Student: How can a small protein grip a site made largely of loops and strand edges, where greasy side chains lie among charges and exposed backbone?

Tutor: It has to cover nonpolar surface while replacing the hydrogen bonds that polar groups lose when water leaves.

Student: The target is a pyridoxamine 5'-phosphate oxidase family protein from Gammaproteobacteria: MTTEPTTESMTQSWRVLEQQAPTLASYGKTRLDGRVAYLATIRQSGWPRTHPVTPIIGAGRCFFFADPDSPKVKDLLNVGKYCLHCGMSDNSGSSGEFQITGVAVHVTDPQTRSEAEAVSNFRPATRFVLFELRLGEVLATAYPGGRADRQRWQAAPLS

The starting design is a 63-residue minibinder: MVEELFKKLGFDPSKYNLKDAQESFESYLEKNGKTESIEIDFKKFMVQYLSQNDEFDMYELQQ

Structure prediction before any mutation:
Amino acid sequence: MTTEPTTESMTQSWRVLEQQAPTLASYGKTRLDGRVAYLATIRQSGWPRTHPVTPIIGAGRCFFFADPDSPKVKDLLNVGKYCLHCGMSDNSGSSGEFQITGVAVHVTDPQTRSEAEAVSNFRPATRFVLFELRLGEVLATAYPGGRADRQRWQAAPLS
Amino acid sequence: MVEELFKKLGFDPSKYNLKDAQESFESYLEKNGKTESIEIDFKKFMVQYLSQNDEFDMYELQQ
């Protein structure tokens, strides 16, 4: 008897992205770390919802903090699947994109929370909850020299 | 202190825990440094701080 693959079994930490695709991870960090990005979640109804969040990338993980009463927390505690898209830097058409699809995991471990707080731009309120954004797929576009350079990464089991 | 900054940005201070916000803003300044404008510093902090709260008017801060 095999369990149906979960998004957790098909996702990896940010550290694995750093190890397997260091240039892509570096680009993702410049577009996401400490910057407002847009998180898509799934409501109980199945309809999507989109939220601004500020990802924090450090200690080999991609995190965000949220008010436990917010709709995004309710959505993610029900269904952890998400898509996160970086912000656009302008309307020039050449600002590039960085997008992650994966599973958000509620972090309750105090040491992991302490690590997230240490790499954060400010100390969040104690009552706020912490999620790790685990990665299933990354899509990125950059425009070096004006031409699109597209990259795709997918999680794979560690060898 | 943050109460006045909330008011200047057009937010209702009563919707926030002012002690928590003050401590977070002080932490932000410690980690990122102060500029010549406390209002600009607070605006930058608030963009990130609001994303931890409900789906609040983030686009108003970007105008």

Tutor: Every structure here is predicted, and every verdict on binding is computed from those structures rather than measured.

Student: What do the binder substitutions D20L, Q52N and Y59W do? The start has no reliable pose, so the old contacts are unknown.

Tutor: The modelled interaction gets weaker. There is still no pose to explain why, and the start remains the best design so far.

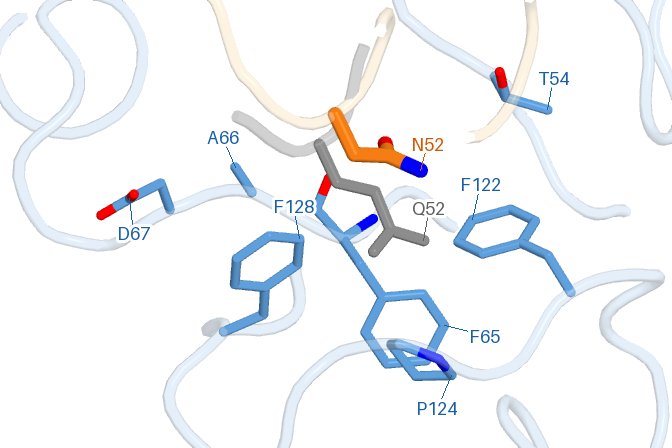
Q52N near the target's Phe65, Asp67 and Phe122, with the old side chain gray, the new one orange and target residues blue. Only one of the repeated predictions is pictured each time, with dashes for its possible hydrogen bonds; some don't hold up in repeat predictions, and the text doesn't count them.

Student: What about S24W, D54Y and Y59F, on that same unplaced binder?

Tutor: These also weaken the modelled interaction and are dropped. The added aromatic surface yields no dependable pose.

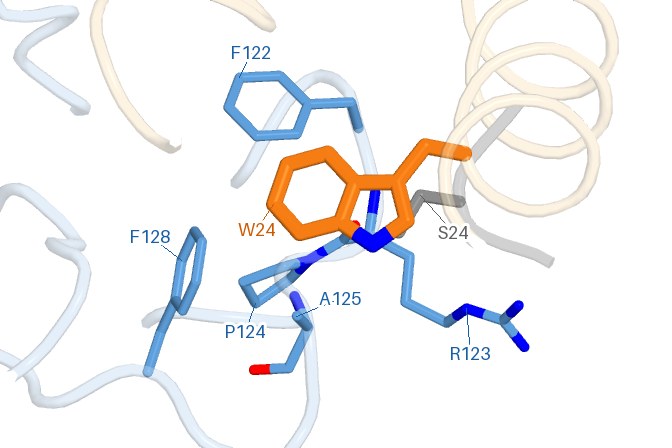
S24W near the target's Phe122, Arg123 and Pro124.

Student: And S51T with N53F, again with no known contacts?

Tutor: The modelled interaction gets far stronger, making this the best design so far. Thr51, in the binder's third helix, packs against the target's Val36, Pro52 and Val53 and hydrogen-bonds to its Thr54 and Lys72. Phe53, in the following loop, lies against the target's Asp67 and Phe128. Threonine's methyl and hydroxyl plausibly suit this mixed surface, though the two substitutions share the credit.

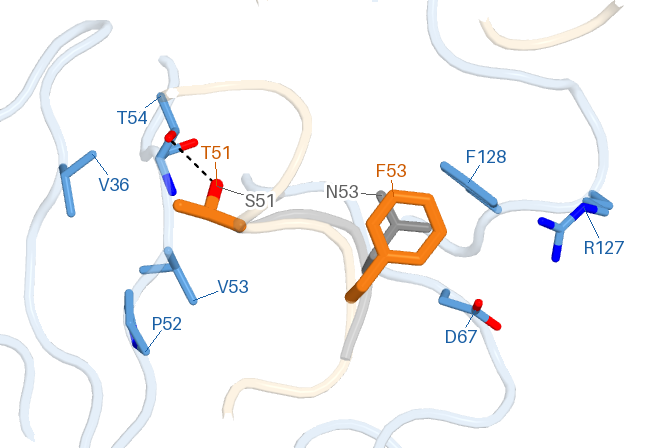
S51T and N53F with the target's Val36, Thr54, Asp67 and Phe128.

Student: Y28N and T51L replace that threonine and a second-helix tyrosine grazing the target's Asn121 and Phe122. What happens?

Tutor: The modelled interaction is far weaker, so both are discarded. The pose becomes uncertain, perhaps because leucine is bulkier and lacks the hydroxyl.

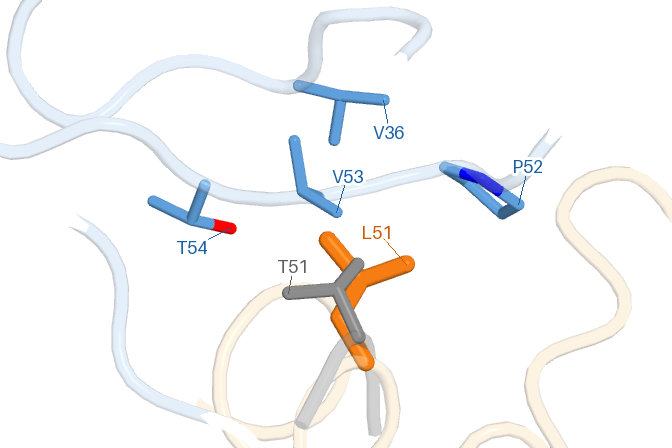
T51L with the target's Val36, Pro52, Val53 and Thr54.

Student: How about K31L, F45M and F53L? Lys31 bonds to the target's backbone at Glu117 and Ser120, Phe45 touches its Phe122, and Phe53 its Asp67 and Phe128.

Tutor: They weaken the modelled interaction sharply and are rejected. Met45 still reaches Phe122 and Leu53 keeps Phe128, but Leu31 only skims the target. Losing lysine's amine, a good partner for backbone carbonyls, may contribute.

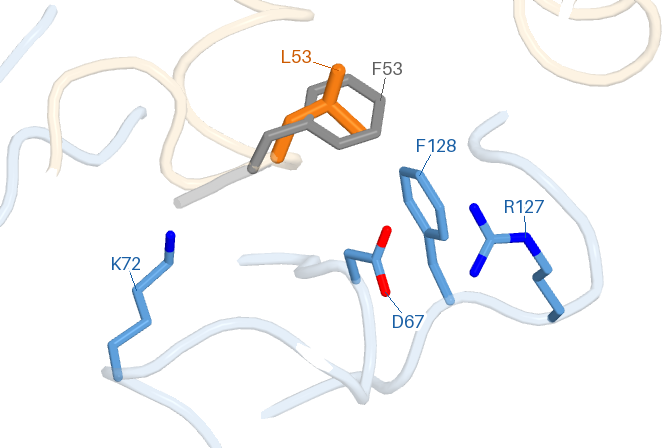
F53L with the target's Asp67, Lys72 and Phe128.

Student: What of Q48I, Q52L and M58E? Gln48 touches the target's Thr54 and bonds to its Asn121, Gln52 meets its Asp67, Phe122 and Phe128, and Met58 has no lasting contact.

Tutor: The modelled interaction strengthens, and all three carry forward. Ile48 loses the hydrogen bond but gains Phe122. Leu52 adds the target's Phe65 while keeping its backbone bond to Asp67, and Glu58 pairs with the target's Arg49. Hydrocarbon probably suits this cluster of phenylalanines better than amides do.

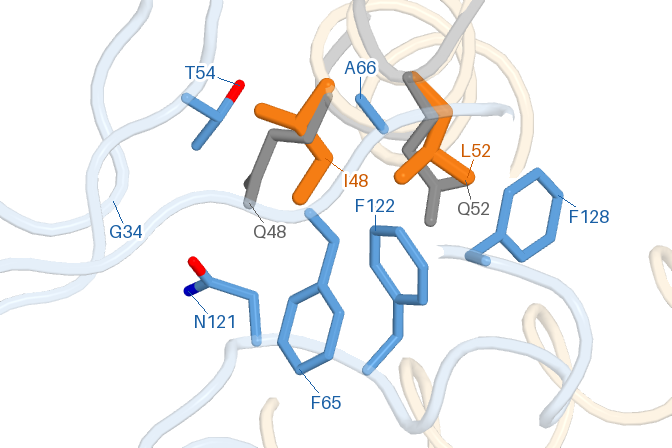
Q52L and Q48I with the target's Phe65, Asn121, Phe122 and Phe128.

Student: D54Y and E58R replace that glutamate and an aspartate that bonds to the target's His51 and forms a salt bridge with its Lys72. The result?

Tutor: A weaker modelled interaction, so neither stays. Tyr54 retains only the target's Pro71, and Arg58 finds no partner. Removing acids from a basic patch is the likely cost.

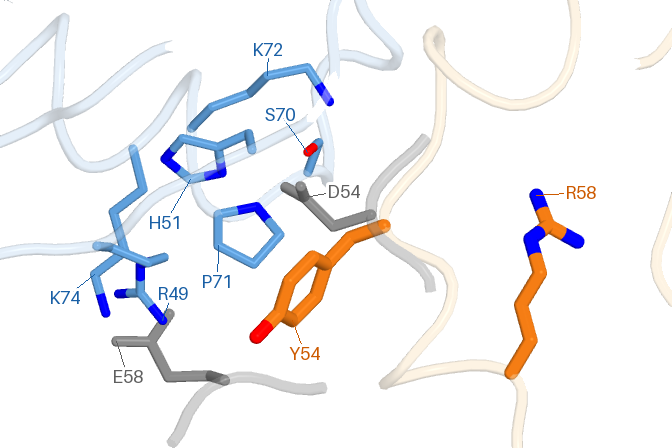
D54Y and E58R with the target's Arg49, His51, Pro71 and Lys72.

Student: And D57N with Q62E, where neither old residue holds the target steadily?

Tutor: The modelled interaction is essentially unchanged, and the best design so far stands. Asn57 bonds to the target's Arg49, Thr50 and His51, while Glu62 stays free. The new contacts don't explain the lack of gain.

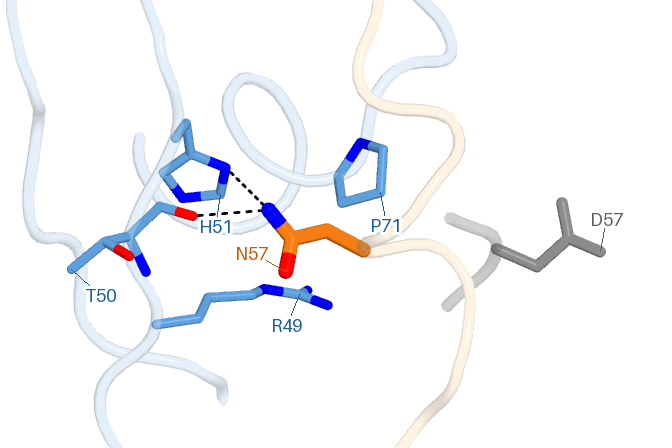
D57N, with the old binder laid onto the new pose, by the target's Arg49, Thr50 and His51.

Student: What about Y28K, I48H and Y49F? Tyr28 rests on the target's Asn121, Tyr49 on its Phe122, and Ile48 on both.

Tutor: The modelled interaction becomes much weaker, and the variant is dropped. With no trustworthy pose, I can only suspect that disturbing several neighbours of that loop is too much.

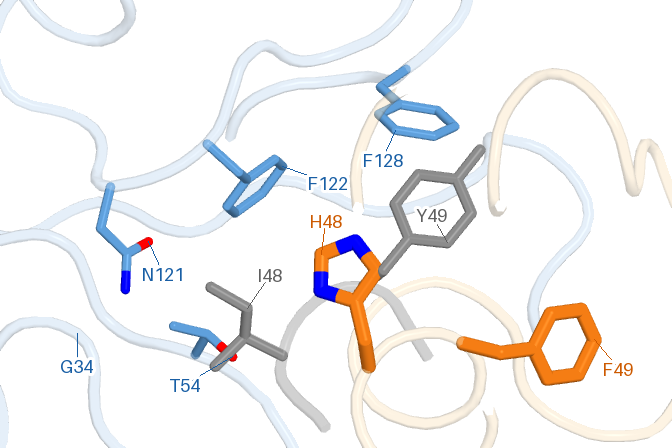
I48H and Y49F with the target's Thr54, Asn121 and Phe122.

Student: And D20E, I48L and L61E? Asp20 touches the target's Ala125 and pairs with its Arg127, Ile48 touches its Thr54, Asn121 and Phe122, and Leu61 its Trp47.

Tutor: A stronger modelled interaction makes this the best design so far. Glu20 keeps the salt bridge and now also packs against Arg127, perhaps through its longer reach. Leu48 touches only Asn121 and Glu61 has no steady partner, so contacts explain the gain only partly.

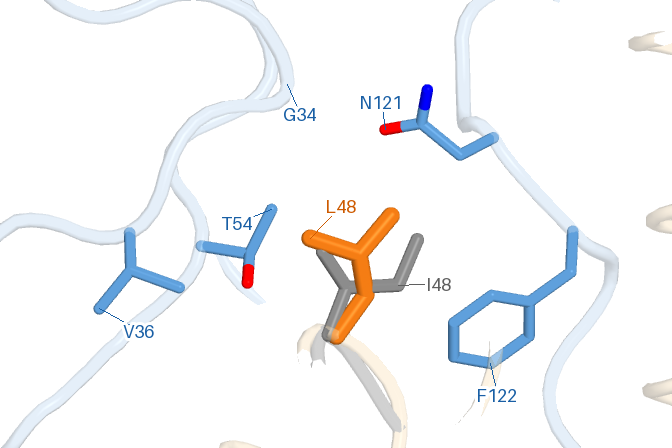
I48L with the target's Thr54, Asn121 and Phe122.

Student: How do L48F, Y49F and D54E fare? Leu48 and Tyr49 meet the target's Asn121 and Phe122 respectively, and Asp54 its His51, Ser70, Pro71 and Lys72.

Tutor: The modelled interaction weakens, so they are set aside. Phe48 touches more of the target and Phe49 keeps Phe122. Glu54 preserves the salt bridge but loses Ser70 and the bond to Lys72's backbone, suggesting that length matters alongside charge.

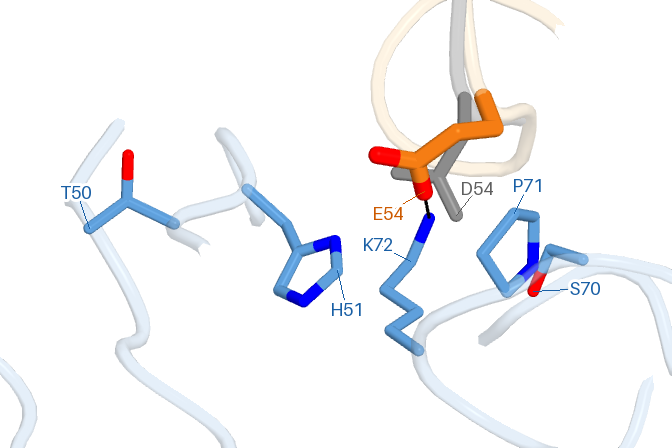
D54E with the target's His51, Ser70, Pro71 and Lys72.

Student: What about K31L, T51N and Y59W? Lys31 bonds to target backbone, Thr51 sits against the target's Val36, Pro52, Val53 and Thr54, and Tyr59 is free.

Tutor: This variant is rejected for a far weaker modelled interaction. Leu31 again loses lysine's bonds, Asn51 still hydrogen-bonds but gives up Val36, and Trp59 adds no contact. Either loss could be responsible.

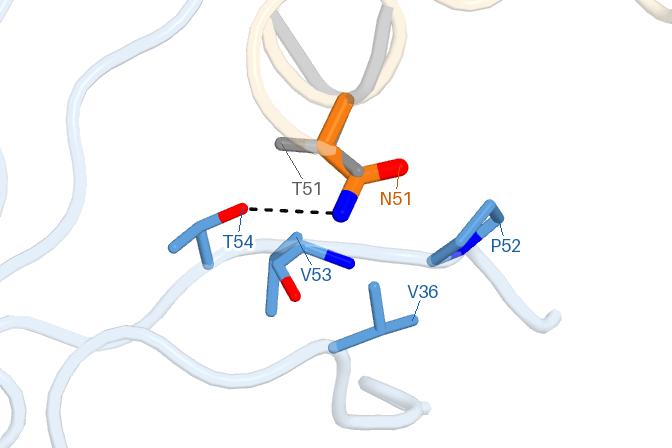
T51N with the target's Val36, Pro52, Val53 and Thr54.

Student: And E20D, L52Q and Y59E? Glu20 pairs with the target's Arg127, Leu52 sits among its phenylalanines, and Tyr59 has no partner.

Tutor: The modelled interaction gets much weaker, and none is kept. Asp20 loses Arg127, Gln52 loses Phe65, and Glu59 just brushes the target's Arg43 and Arg49. That supports, without isolating, the earlier gains at binder positions 20 and 52.

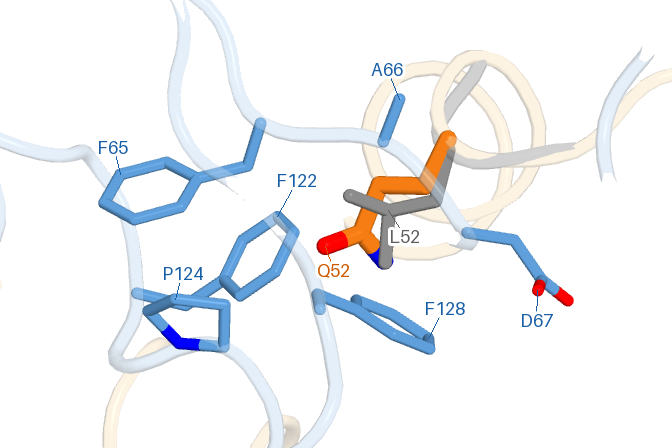
L52Q with the target's Phe65, Asp67, Phe122 and Phe128.

Student: What happens with Y49T, D54R and Y59M? Tyr49 touches the target's Phe122, Asp54 pairs with its Lys72, and Tyr59 is free.

Tutor: The modelled interaction weakens greatly, ruling them out. No reliable pose remains. Arginine could repel Lys72, and threonine may be too short to reach Phe122.

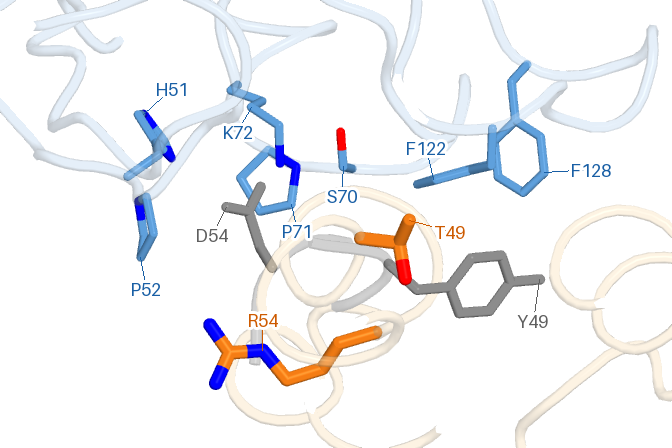
D54R and Y49T, with the variant laid onto the earlier design's pose, near the target's His51, Lys72 and Phe122.

Student: And E20D, F45Y and L48N, whose old residues touch the target's Arg127, Phe122 and Asn121 respectively?

Tutor: They give a far weaker modelled interaction and are dropped. Asp20 keeps the salt bridge but not the packing on Arg127, Tyr45 keeps Phe122, and Asn48 bonds to the target's Gly34 and Thr54. Burying new polar groups may cost more than those bonds repay.

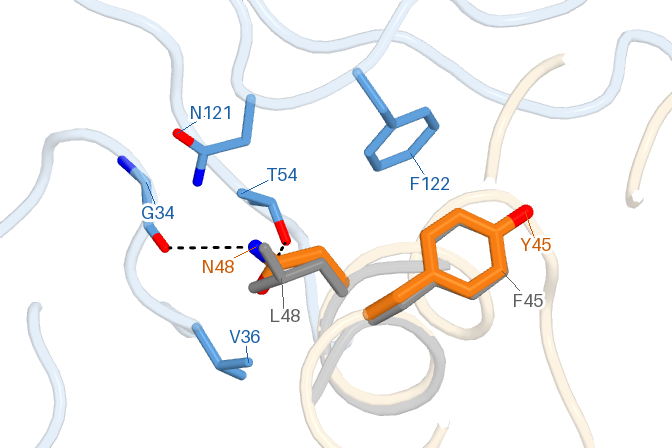
L48N and F45Y with the target's Gly34, Thr54 and Phe122.

Student: What about V47T, T51I and L52I? Val47 grazes the target's Val36, Thr51 bonds to its Thr54, and Leu52 reaches its Phe65.

Tutor: The modelled interaction is much weaker, so the best design so far stays. Thr47 loses contact, Ile51 packs like threonine but cannot supply its bonds to Thr54, and Ile52 misses Phe65. Both the hydroxyl and leucine's shape seem to matter.

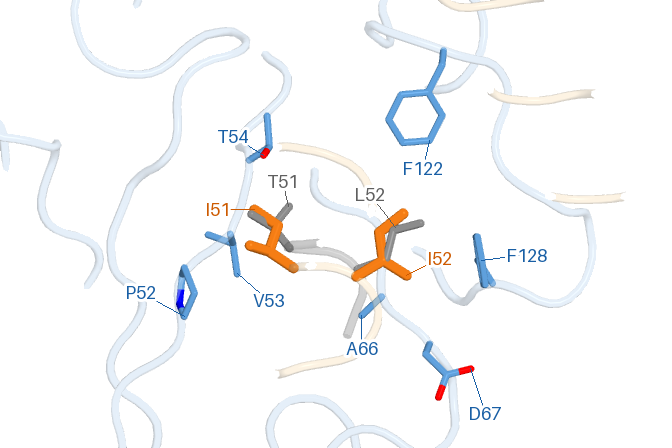
L52I and T51I with the target's Val53, Thr54, Asp67 and Phe122.

Student: And L48Y, Y49L and Y59L? Leu48 touches the target's Asn121, Tyr49 its Phe122, and Tyr59 nothing steadily.

Tutor: The modelled interaction weakens steeply, and they go. Tyr48 makes broader contact, but Leu49 loses Phe122, Leu59 stays free, and the binder's Thr51 loses its bond to the target's Thr54 backbone. A ring at 48 may crowd that arrangement.

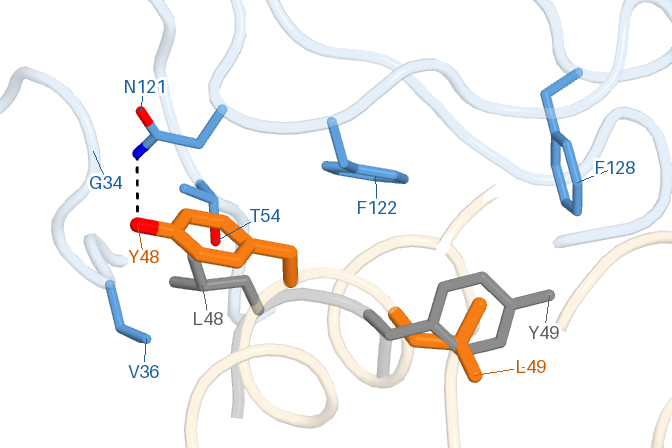
L48Y and Y49L with the target's Gly34, Thr54, Asn121 and Phe122.

Student: How about F53S, E58D and Q62E? Phe53 lies on the target's Asp67 and Phe128, while Glu58 and Gln62 now lack steady contacts.

Tutor: The modelled interaction holds about level, so they aren't adopted. Ser53 hydrogen-bonds to Asp67, perhaps offsetting the lost ring, and both new acids stay free.

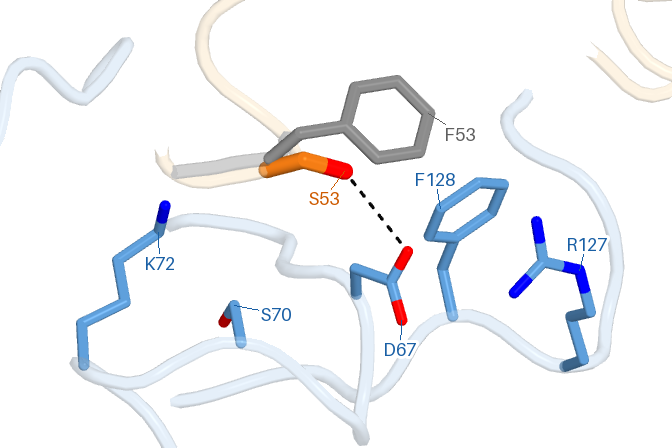
F53S with the target's Asp67, Lys72 and Phe128.

Student: And S24D, F45Y and E58F? Ser24 and Phe45 touch the target's Phe122, Ser24 also bonds to its Arg123 backbone, and Glu58 is free.

Tutor: A far weaker modelled interaction excludes them. The pose is uncertain, but aspartate may fit poorly against an aromatic ring and backbone.

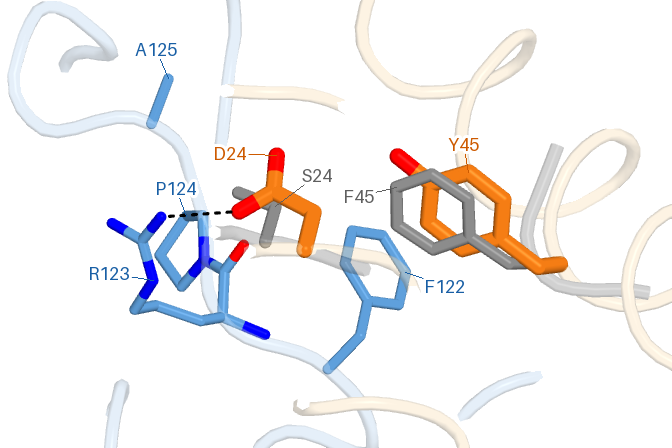
S24D and F45Y with the target's Phe122, Arg123 and Pro124.

Student: Which design is best overall?

Tutor: The one with D20E, Q48L, S51T, Q52L, N53F, M58E and L61E. Its interface is confidently predicted, and its modelled interaction is far stronger than the start's: MVEELFKKLGFDPSKYNLKEAQESFESYLEKNGKTESIEIDFKKFMVLYLTLFDEFDEYEEQQ

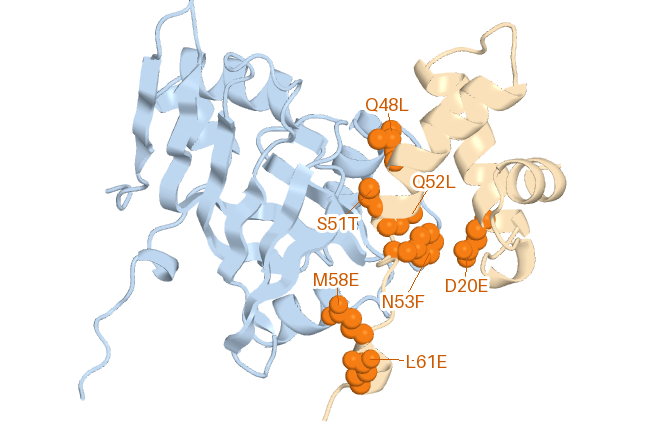
The whole final complex, target pale blue and binder pale orange, with side chains that differ from the start as orange spheres.

Student: So what does this target want?

Tutor: Substitutions came in groups, so each preference is an inference. The predictions favor threonine at binder position 51, packing and hydrogen-bonding along the target's strand edge, and leucine at 52, among the target's Phe65, Phe122 and Phe128. They favor aspartate at 54 for the target's His51 and Lys72, glutamate at 20 for its Arg127, and lysine at 31 for its backbone carbonyls. Around the target's Asn121 and Phe122, they favor an aliphatic residue at binder position 48, with Ser24, Phe45 and Tyr49 retained. Position 53 accepts phenylalanine or serine, and the tail seems less demanding. Avoid rings or polar groups at 48, losing the hydroxyl at 51, and lengthening the acid at 54 or removing its charge.